Client: Which surface does this minibinder cover? The target is ABC-three component system middle component 6, from Bacillales.

Target sequence: MILPRKHIKLSESILGLSAVILSLIDKPISFDDLWNDFQVINNTKELPAFHDLDNFTLGLTFLFAIGAIKEGERGYIELCS

Starting binder: NEKEEEKEKLEREANRIAFRIWLKINSKLREILEEEIEEIGEEDEEIVFLLYILYLIIALLIGLFLMKIARKIVKKYEENQ

Structure prediction before any mutation:
């Protein structure tokens, strides 16, 4: 069995970006707060490639489209159960 | 540095607005998708899968379009100010 390891292609794709965003959502969170949390990861260079605000927004859009997240009260973002 | 902070705020607001518009469009797209799936029935799983894929493509294309518009508006606003 191969342990989890760094996959450059995945982290450079919308899927990898979306997976990181999804991991940041524990509880209902606003767009701006989620972006700030994502920026912390970006700034520590834990991501193999830099992702800007546009890519973040597209990743979020993808997560909504597949039904992984939903809009909660007051426009907060939360996980679909 | 004040100019960079103001630019980041403007870009964030533009992307948030674009995302909010996208959420409204996506809600309507989801309603149409769900109605079409109900009319077809569970027996045609291949067609349901194709409709879902079509929905994802359309939703993401709309997201890309809104993001491009948002970025263009921000750049035009900065150049005129």
């Amino acid at each position: 069995m191969i342990l989890p390891r760094k996959h450059i292609k995945l982290s450079e794709s919308i899927l990898g970006l979306s997976a990181v965003i999804l991991s940041l959502i524990d509880k209902p969170i606003s767009f701006d707060d989620l972006w700030n949390d994502f920026q912390v990861i970006n700034n520590t260079k834990e991501l193999p490639a830099f992702h800007d605000l546009d890519n973040f927004t597209l990743g979020l859009t993808f997560l909504f489209a597949i039904g992984a997240i939903k809009e909660g009260e007051r426009g907060y973002i939360e996980l679909c159960s | 540095n004040e100019k960079e902070e103001e630019k980041e705020k403007l870009e964030r607001e533009a992307n948030r607005i674009a995302f909010r518009i996208w959420l409204k469009i996506n809600s309507k797209l989801r309603e149409i998708l769900e109605e079409e799936i109900e009319e077809i029935g569970e027996e045609d799983e291949e067609i349901v899968f194709l409709l879902y894929i079509l929905y994802l493509i359309i939703a993401l294309l709309i997201g890309l379009f809104l993001m491009k518009i948002a970025r263009k508006i921000v750049k035009k606003y900065e150049e005129n100010q």

Consultant: It covers a mostly helical, largely nonpolar patch around target F31, L58, F62 and F64, bordered by acidic D32, D54 and E71. Two binder helices lie across it. All structures and binding outcomes here are computed, not measured. Each variant is made from and compared with the reference, the best design so far.

Client: In binder helix 1, R16 touches target F31 and forms a salt bridge with D32, while R30 hydrogen-bonds to the target's A65 backbone. How would you categorise R16->T/R30->P?

Consultant: Strongly affinity-reducing, by prediction. No reliable bound arrangement emerges. Threonine cannot keep the salt bridge, and proline probably disrupts the helix.

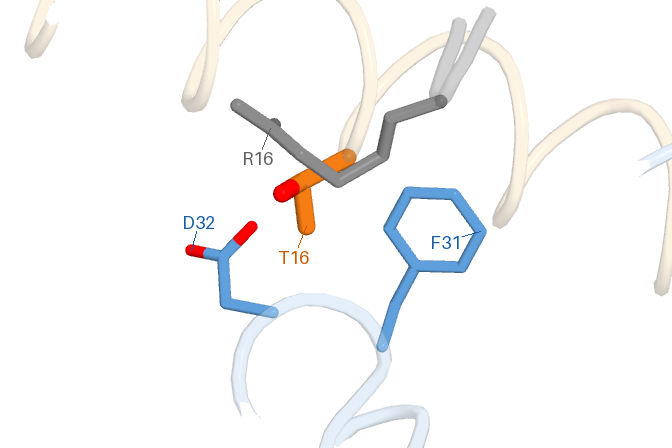
R16->T beside target F31 and D32, with the old side chain gray, the new one orange and target residues blue. Dashes in these pictures mark polar contacts in a single prediction; some don't hold up in repeat predictions, and the text doesn't count them.

Client: Binder E11 in helix 1 grazes target L53, and R71 in helix 2 pairs with target D54. Is E11->M/R71->M bad news for binding?

Consultant: Yes, very bad news in the model, which cannot place the binder with confidence. Losing the charge pair is the likelier cause, since E11 makes so little contact.

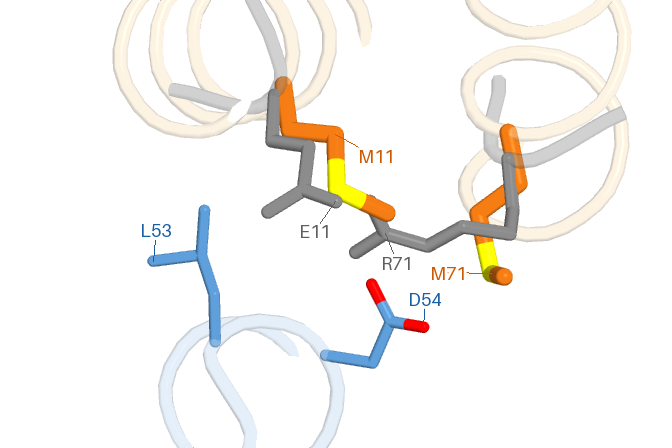
E11->M/R71->M near target L53 and D54.

Client: Binder R16 meets target F31 and D32, and L60 in helix 2 rests against target F62. Is binding lost with R16->F/L60->F?

Consultant: Yes, predicted binding declines. F16 keeps target F31 but forfeits the salt bridge, while F60 only brushes target L58. Either loss could matter.

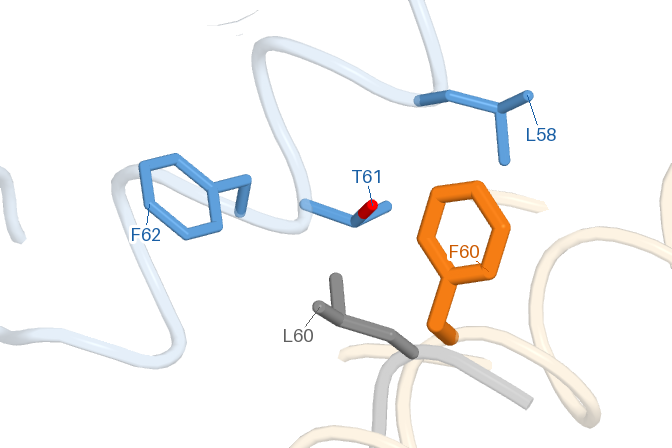
L60->F with target L58, T61 and F62.

Client: Binder N15 in helix 1 hydrogen-bonds to target D54, T57 and the L53 backbone. L56 in helix 2 lies against target A65 and I66. N15->L/L56->S: keep or toss?

Consultant: Toss; predicted binding worsens sharply, with no dependable complex. Leucine's side chain cannot hydrogen-bond, and small, polar serine probably covers its nonpolar spot poorly.

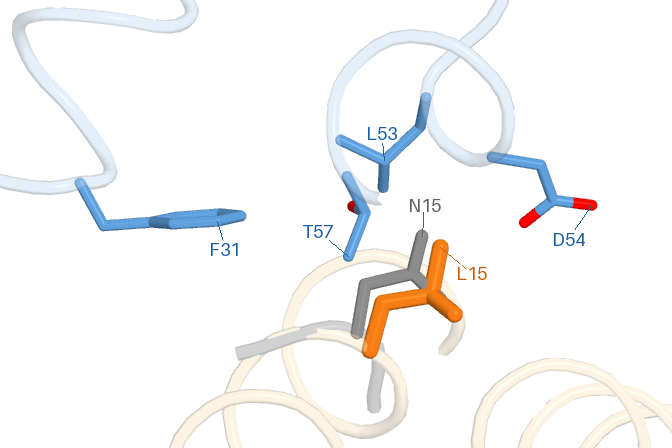
N15->L among target F31, L53, D54 and T57.

Client: In binder helix 2, Y55 touches target A65 and R71 pairs with target D54. Is binding diminished in the Y55->F/R71->I variant?

Consultant: Yes, greatly diminished in the prediction, and the binder's placement is uncertain. Position 55 loses only a hydroxyl, so suspicion falls again on the missing salt bridge.

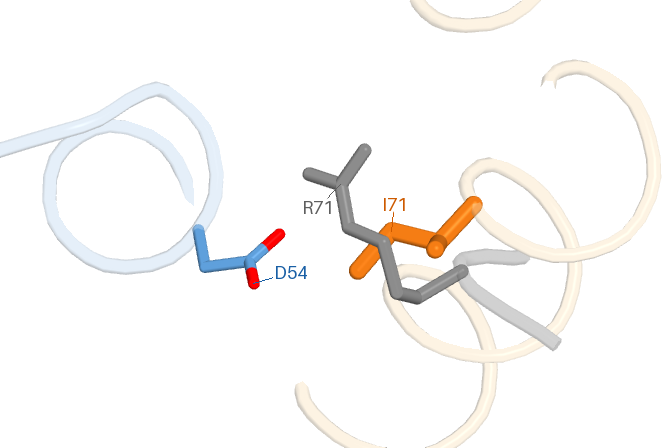
R71->I beside target D54.

Client: Binder F19 in helix 1 nestles among target F31, T57, L60 and F64, and Y55 meets target A65. Categorise F19->N/Y55->R.

Consultant: Severely affinity-reducing, as computed. No convincing complex forms. Asparagine probably leaves that hydrophobic site underfilled, though the new arginine may also hurt.

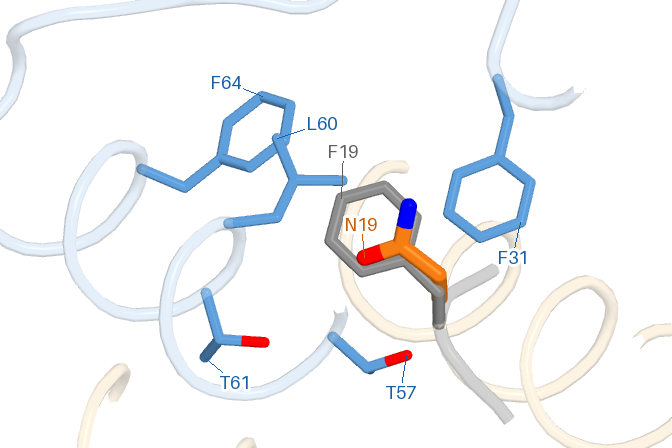
F19->N among target F31, T57, L60, T61 and F64.

Client: Binder F19 fills that site, and M67 in helix 2 spans target D54, T57 and L58. Does F19->H/M67->L spell bad news?

Consultant: Yes, predicted binding is far worse, without trustworthy contacts. Histidine retains a ring but may be too polar there. The leucine's share cannot be separated.

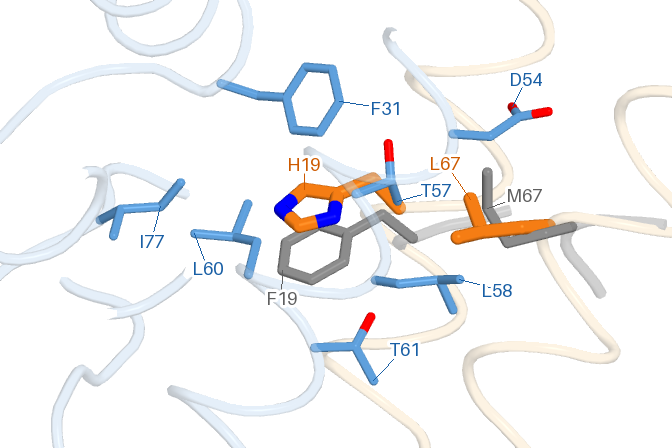
F19->H/M67->L laid onto the earlier design's pose, near target F31, D54, T57, L58 and L60.

Client: In binder helix 1, W22 covers target T61, F64 and A65, and L23 touches target F64. Is binding lost with W22->N/L23->I?

Consultant: No, it is predicted to be roughly preserved. N22 hydrogen-bonds to target T61, and I23 meets target F64 and E71. Binder F19 also reaches target I77, while binder N26 and R30 engage target F64. These gains may offset the missing ring. The starting design remains the reference.

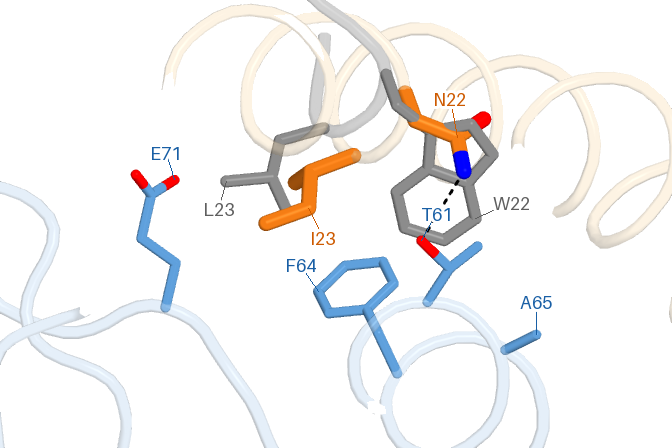
W22->N/L23->I with target T61, F64, A65 and E71.

Client: Binder R20 in helix 1 pairs with target E71 and hydrogen-bonds to the target's G75 backbone. Binder L60 contacts target F62. R20->H/L60->I: keep or toss?

Consultant: Toss; modelled binding worsens. I60 still meets target F62, but the shorter H20 hardly reaches target E71 or G75, which probably explains the decline.

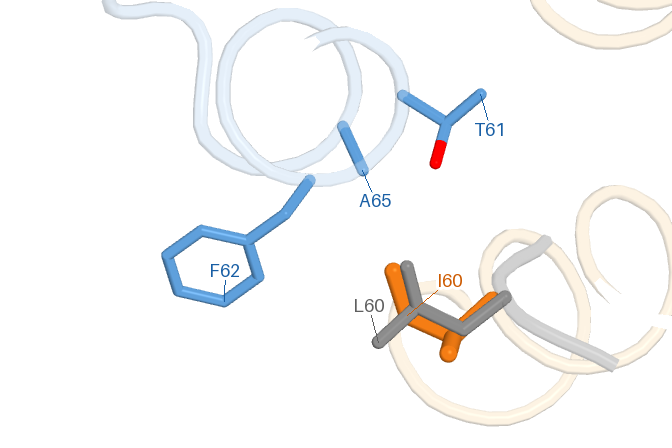
L60->I near target T61, F62 and A65.

Client: Binder R30 and, in helix 2, Y52 hydrogen-bond to the target backbone at A65 and I66 respectively. Is binding diminished with R30->A/Y52->T?

Consultant: Yes, a large drop is predicted, with no well-defined docking. Both replacements are probably too short to hold this edge of the interface.

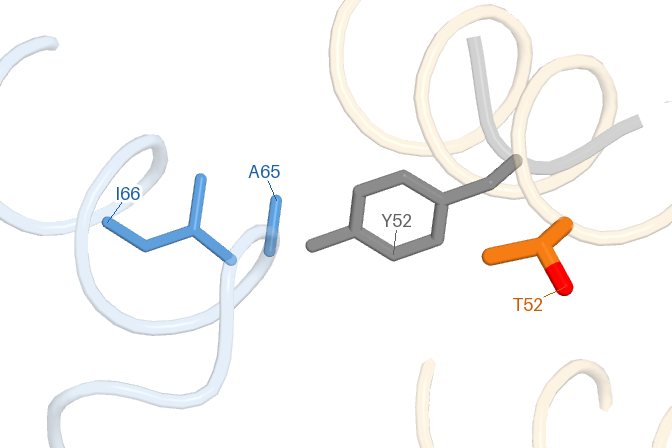
Y52->T beside target A65 and I66.

Client: Binder W22 lies over target T61, F64 and A65, and Y52 bonds to target I66. Categorise W22->S/Y52->I.

Consultant: Affinity-reducing, by prediction. S22 just skims target T61, and I52 has no lasting contact. Binder L23, N26 and R30 gain contacts with target E71 or F64, apparently too little to compensate.

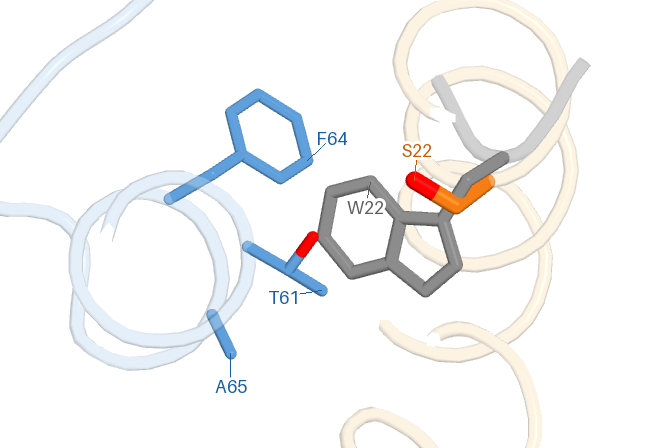
W22->S with target T61, F64 and A65.

Client: Binder N15 hydrogen-bonds to target L53, D54 and T57, and R20 holds target E71 and G75. Is N15->M/R20->F bad news?

Consultant: No, good news: predicted binding improves, and this variant becomes the reference. M15 lies against target L53 and T57, and F20 against target G75. Nonpolar burial may outweigh the lost polar bonds, since glycine leaves room for a ring, but neither edit can be credited alone.

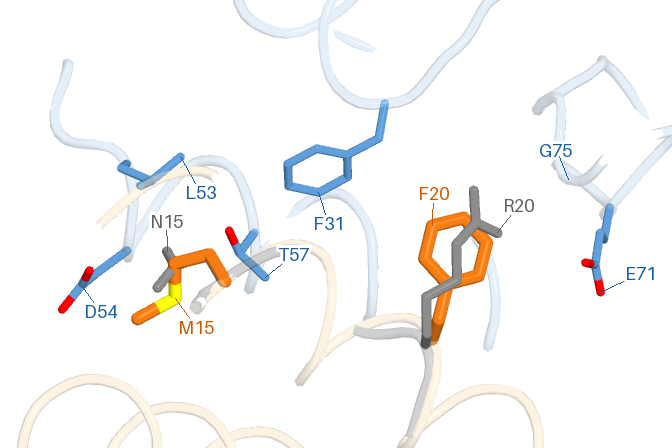
N15->M/R20->F with target L53, D54, T57, E71 and G75.

Client: Binder F19 now touches target F31, L60 and F64, and L56 touches target A65 and I66. Is binding lost with F19->M/L56->H?

Consultant: Yes, computed binding declines steeply, leaving the complex unresolved. Flexible methionine may replace the ring poorly, and histidine brings polarity to a nonpolar contact.

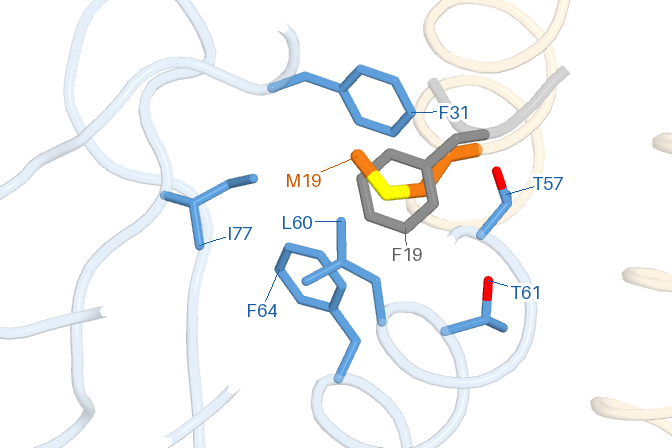
F19->M among target F31, L60, F64 and I77.

Client: Binder R16 and R71 form salt bridges with target D32 and D54 respectively. R16->H/R71->P: keep or toss?

Consultant: Toss; binding is expected to be far worse, and no credible arrangement appears. Both bridges presumably go, and proline may distort helix 2.

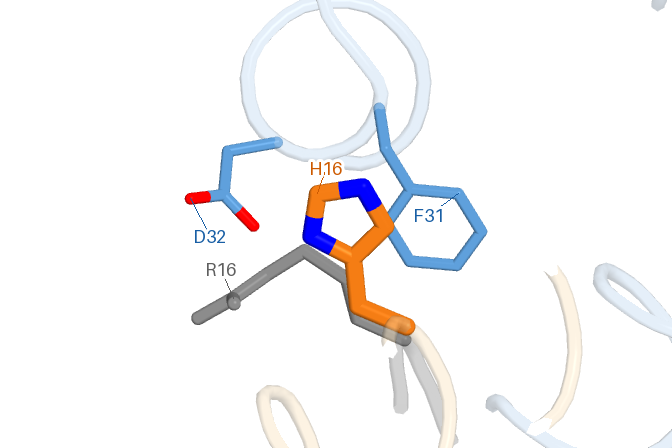
R16->H beside target F31 and D32.

Client: Binder R16 contacts target F31 and D32, and F20 covers target G75. Is binding diminished in the R16->F/F20->L variant?

Consultant: Yes, diminished in the model. F16 touches target F31 without a salt bridge, binder F19 loses that same neighbour, and L20 finds no stable partner. Both charge and ring coverage may be missed.

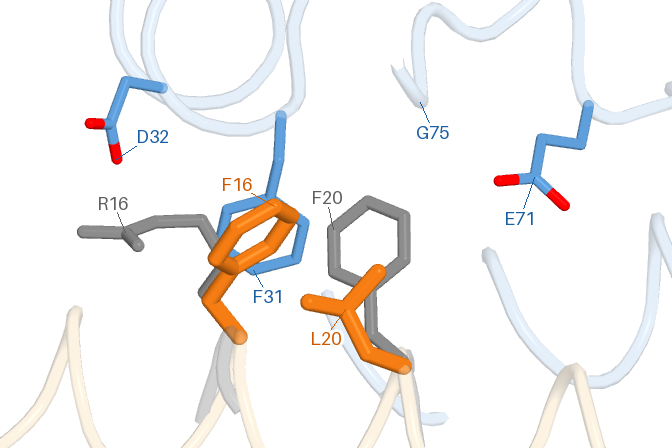
R16->F/F20->L with target F31, D32, E71 and G75.

Client: Binder L23 meets target F64, and M67 spans target D54, T57 and L58. Categorise L23->I/M67->I.

Consultant: Affinity-enhancing, as predicted, so this is the new reference. Both isoleucines keep their predecessors' partners. Binder F19 gains target T61 and I77, while binder M15 loses target T57 and binder L60 loses target T61. The branched side chains may seat the helices better, though the contacts offer no clear explanation.

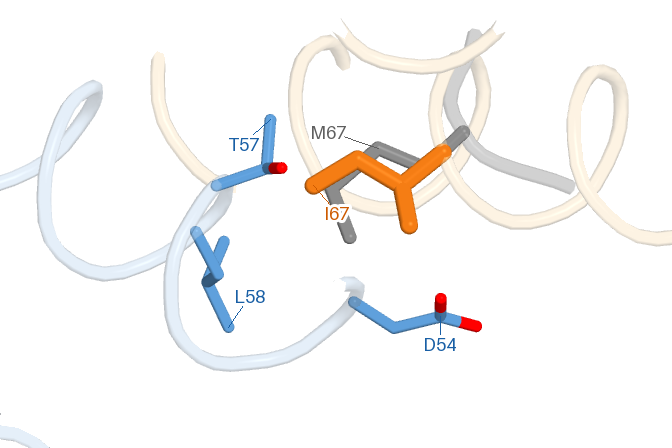
M67->I against target D54, T57 and L58.

Client: In binder helix 1, I23 rests on target F64 and N26 grazes it. Is I23->K/N26->D bad news?

Consultant: Yes, predicted binding weakens. K23 keeps target F64 and adds a salt bridge to target E71, while D26 stays marginal. However, binder F19 loses target F31 and I77, which may cost more than the bridge returns.

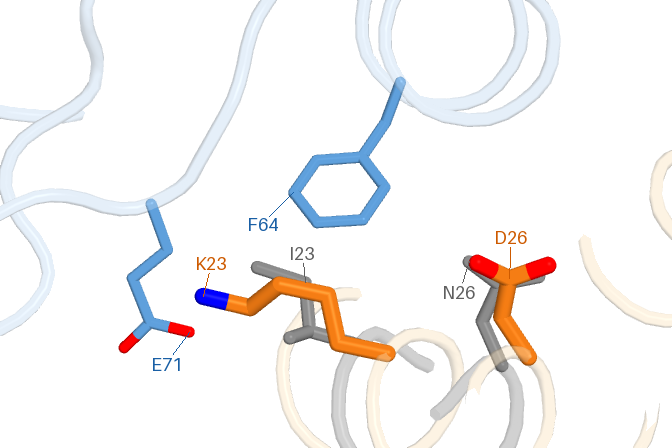
I23->K/N26->D near target F64 and E71.

Client: Binder A14 in helix 1 has no consistent target contact, and I23 touches target F64. Is binding lost with A14->L/I23->P?

Consultant: Yes, modelled binding declines greatly. L14 stays out of contact, and P23 meets target F64 and E71. Binder R12 loses packing with target D32, and binder W22 with target A65. Proline probably strains the helix.

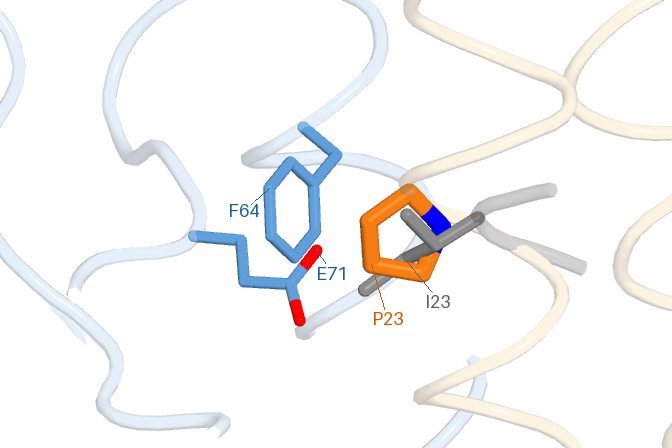
I23->P near target F64 and E71.

Client: Which design is best overall?

Consultant: The one carrying N15->M/R20->F/L23->I/M67->I. It is predicted to bind far better than the start, with a confidently modelled interface.

Final binder: NEKEEEKEKLEREAMRIAFFIWIKINSKLREILEEEIEEIGEEDEEIVFLLYILYLIIALLIGLFLIKIARKIVKKYEENQ

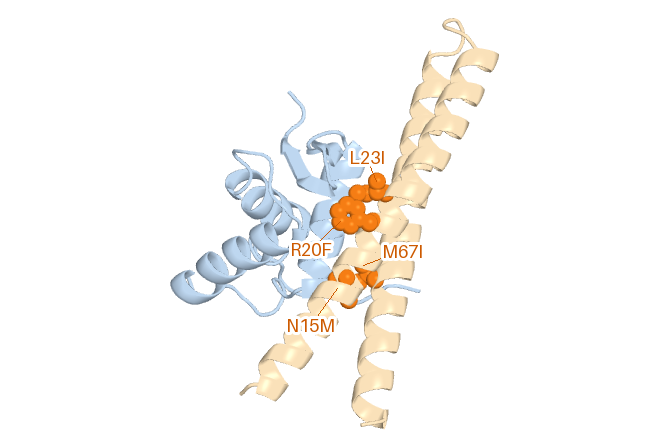
The whole final complex, with the target pale blue, the binder pale orange and side chains that differ from the start as orange spheres.

Client: What does this target want from a binder?

Consultant: The predictions favor a nonpolar core with positive charges at its rim. On binder helix 1, that means aromatic F19 among target F31, L60, T61 and I77, methionine at 15 on target L53, phenylalanine at 20 over target G75, and isoleucine at 23 on target F64. Binder W22 covers target T61, F64 and A65, although asparagine is tolerated there alongside I23. On helix 2, aliphatic L56, L60 and I67 cover target A65, F62 and L58 respectively. At the rim, binder R12 and R16 pair with target D32, and binder R71 with target D54.

They disfavor replacing binder F19, R16 or R71, putting polar residues at 56, shortening Y52, and placing proline in either helix. Since the edits all come in pairs, each single-position preference remains an inference.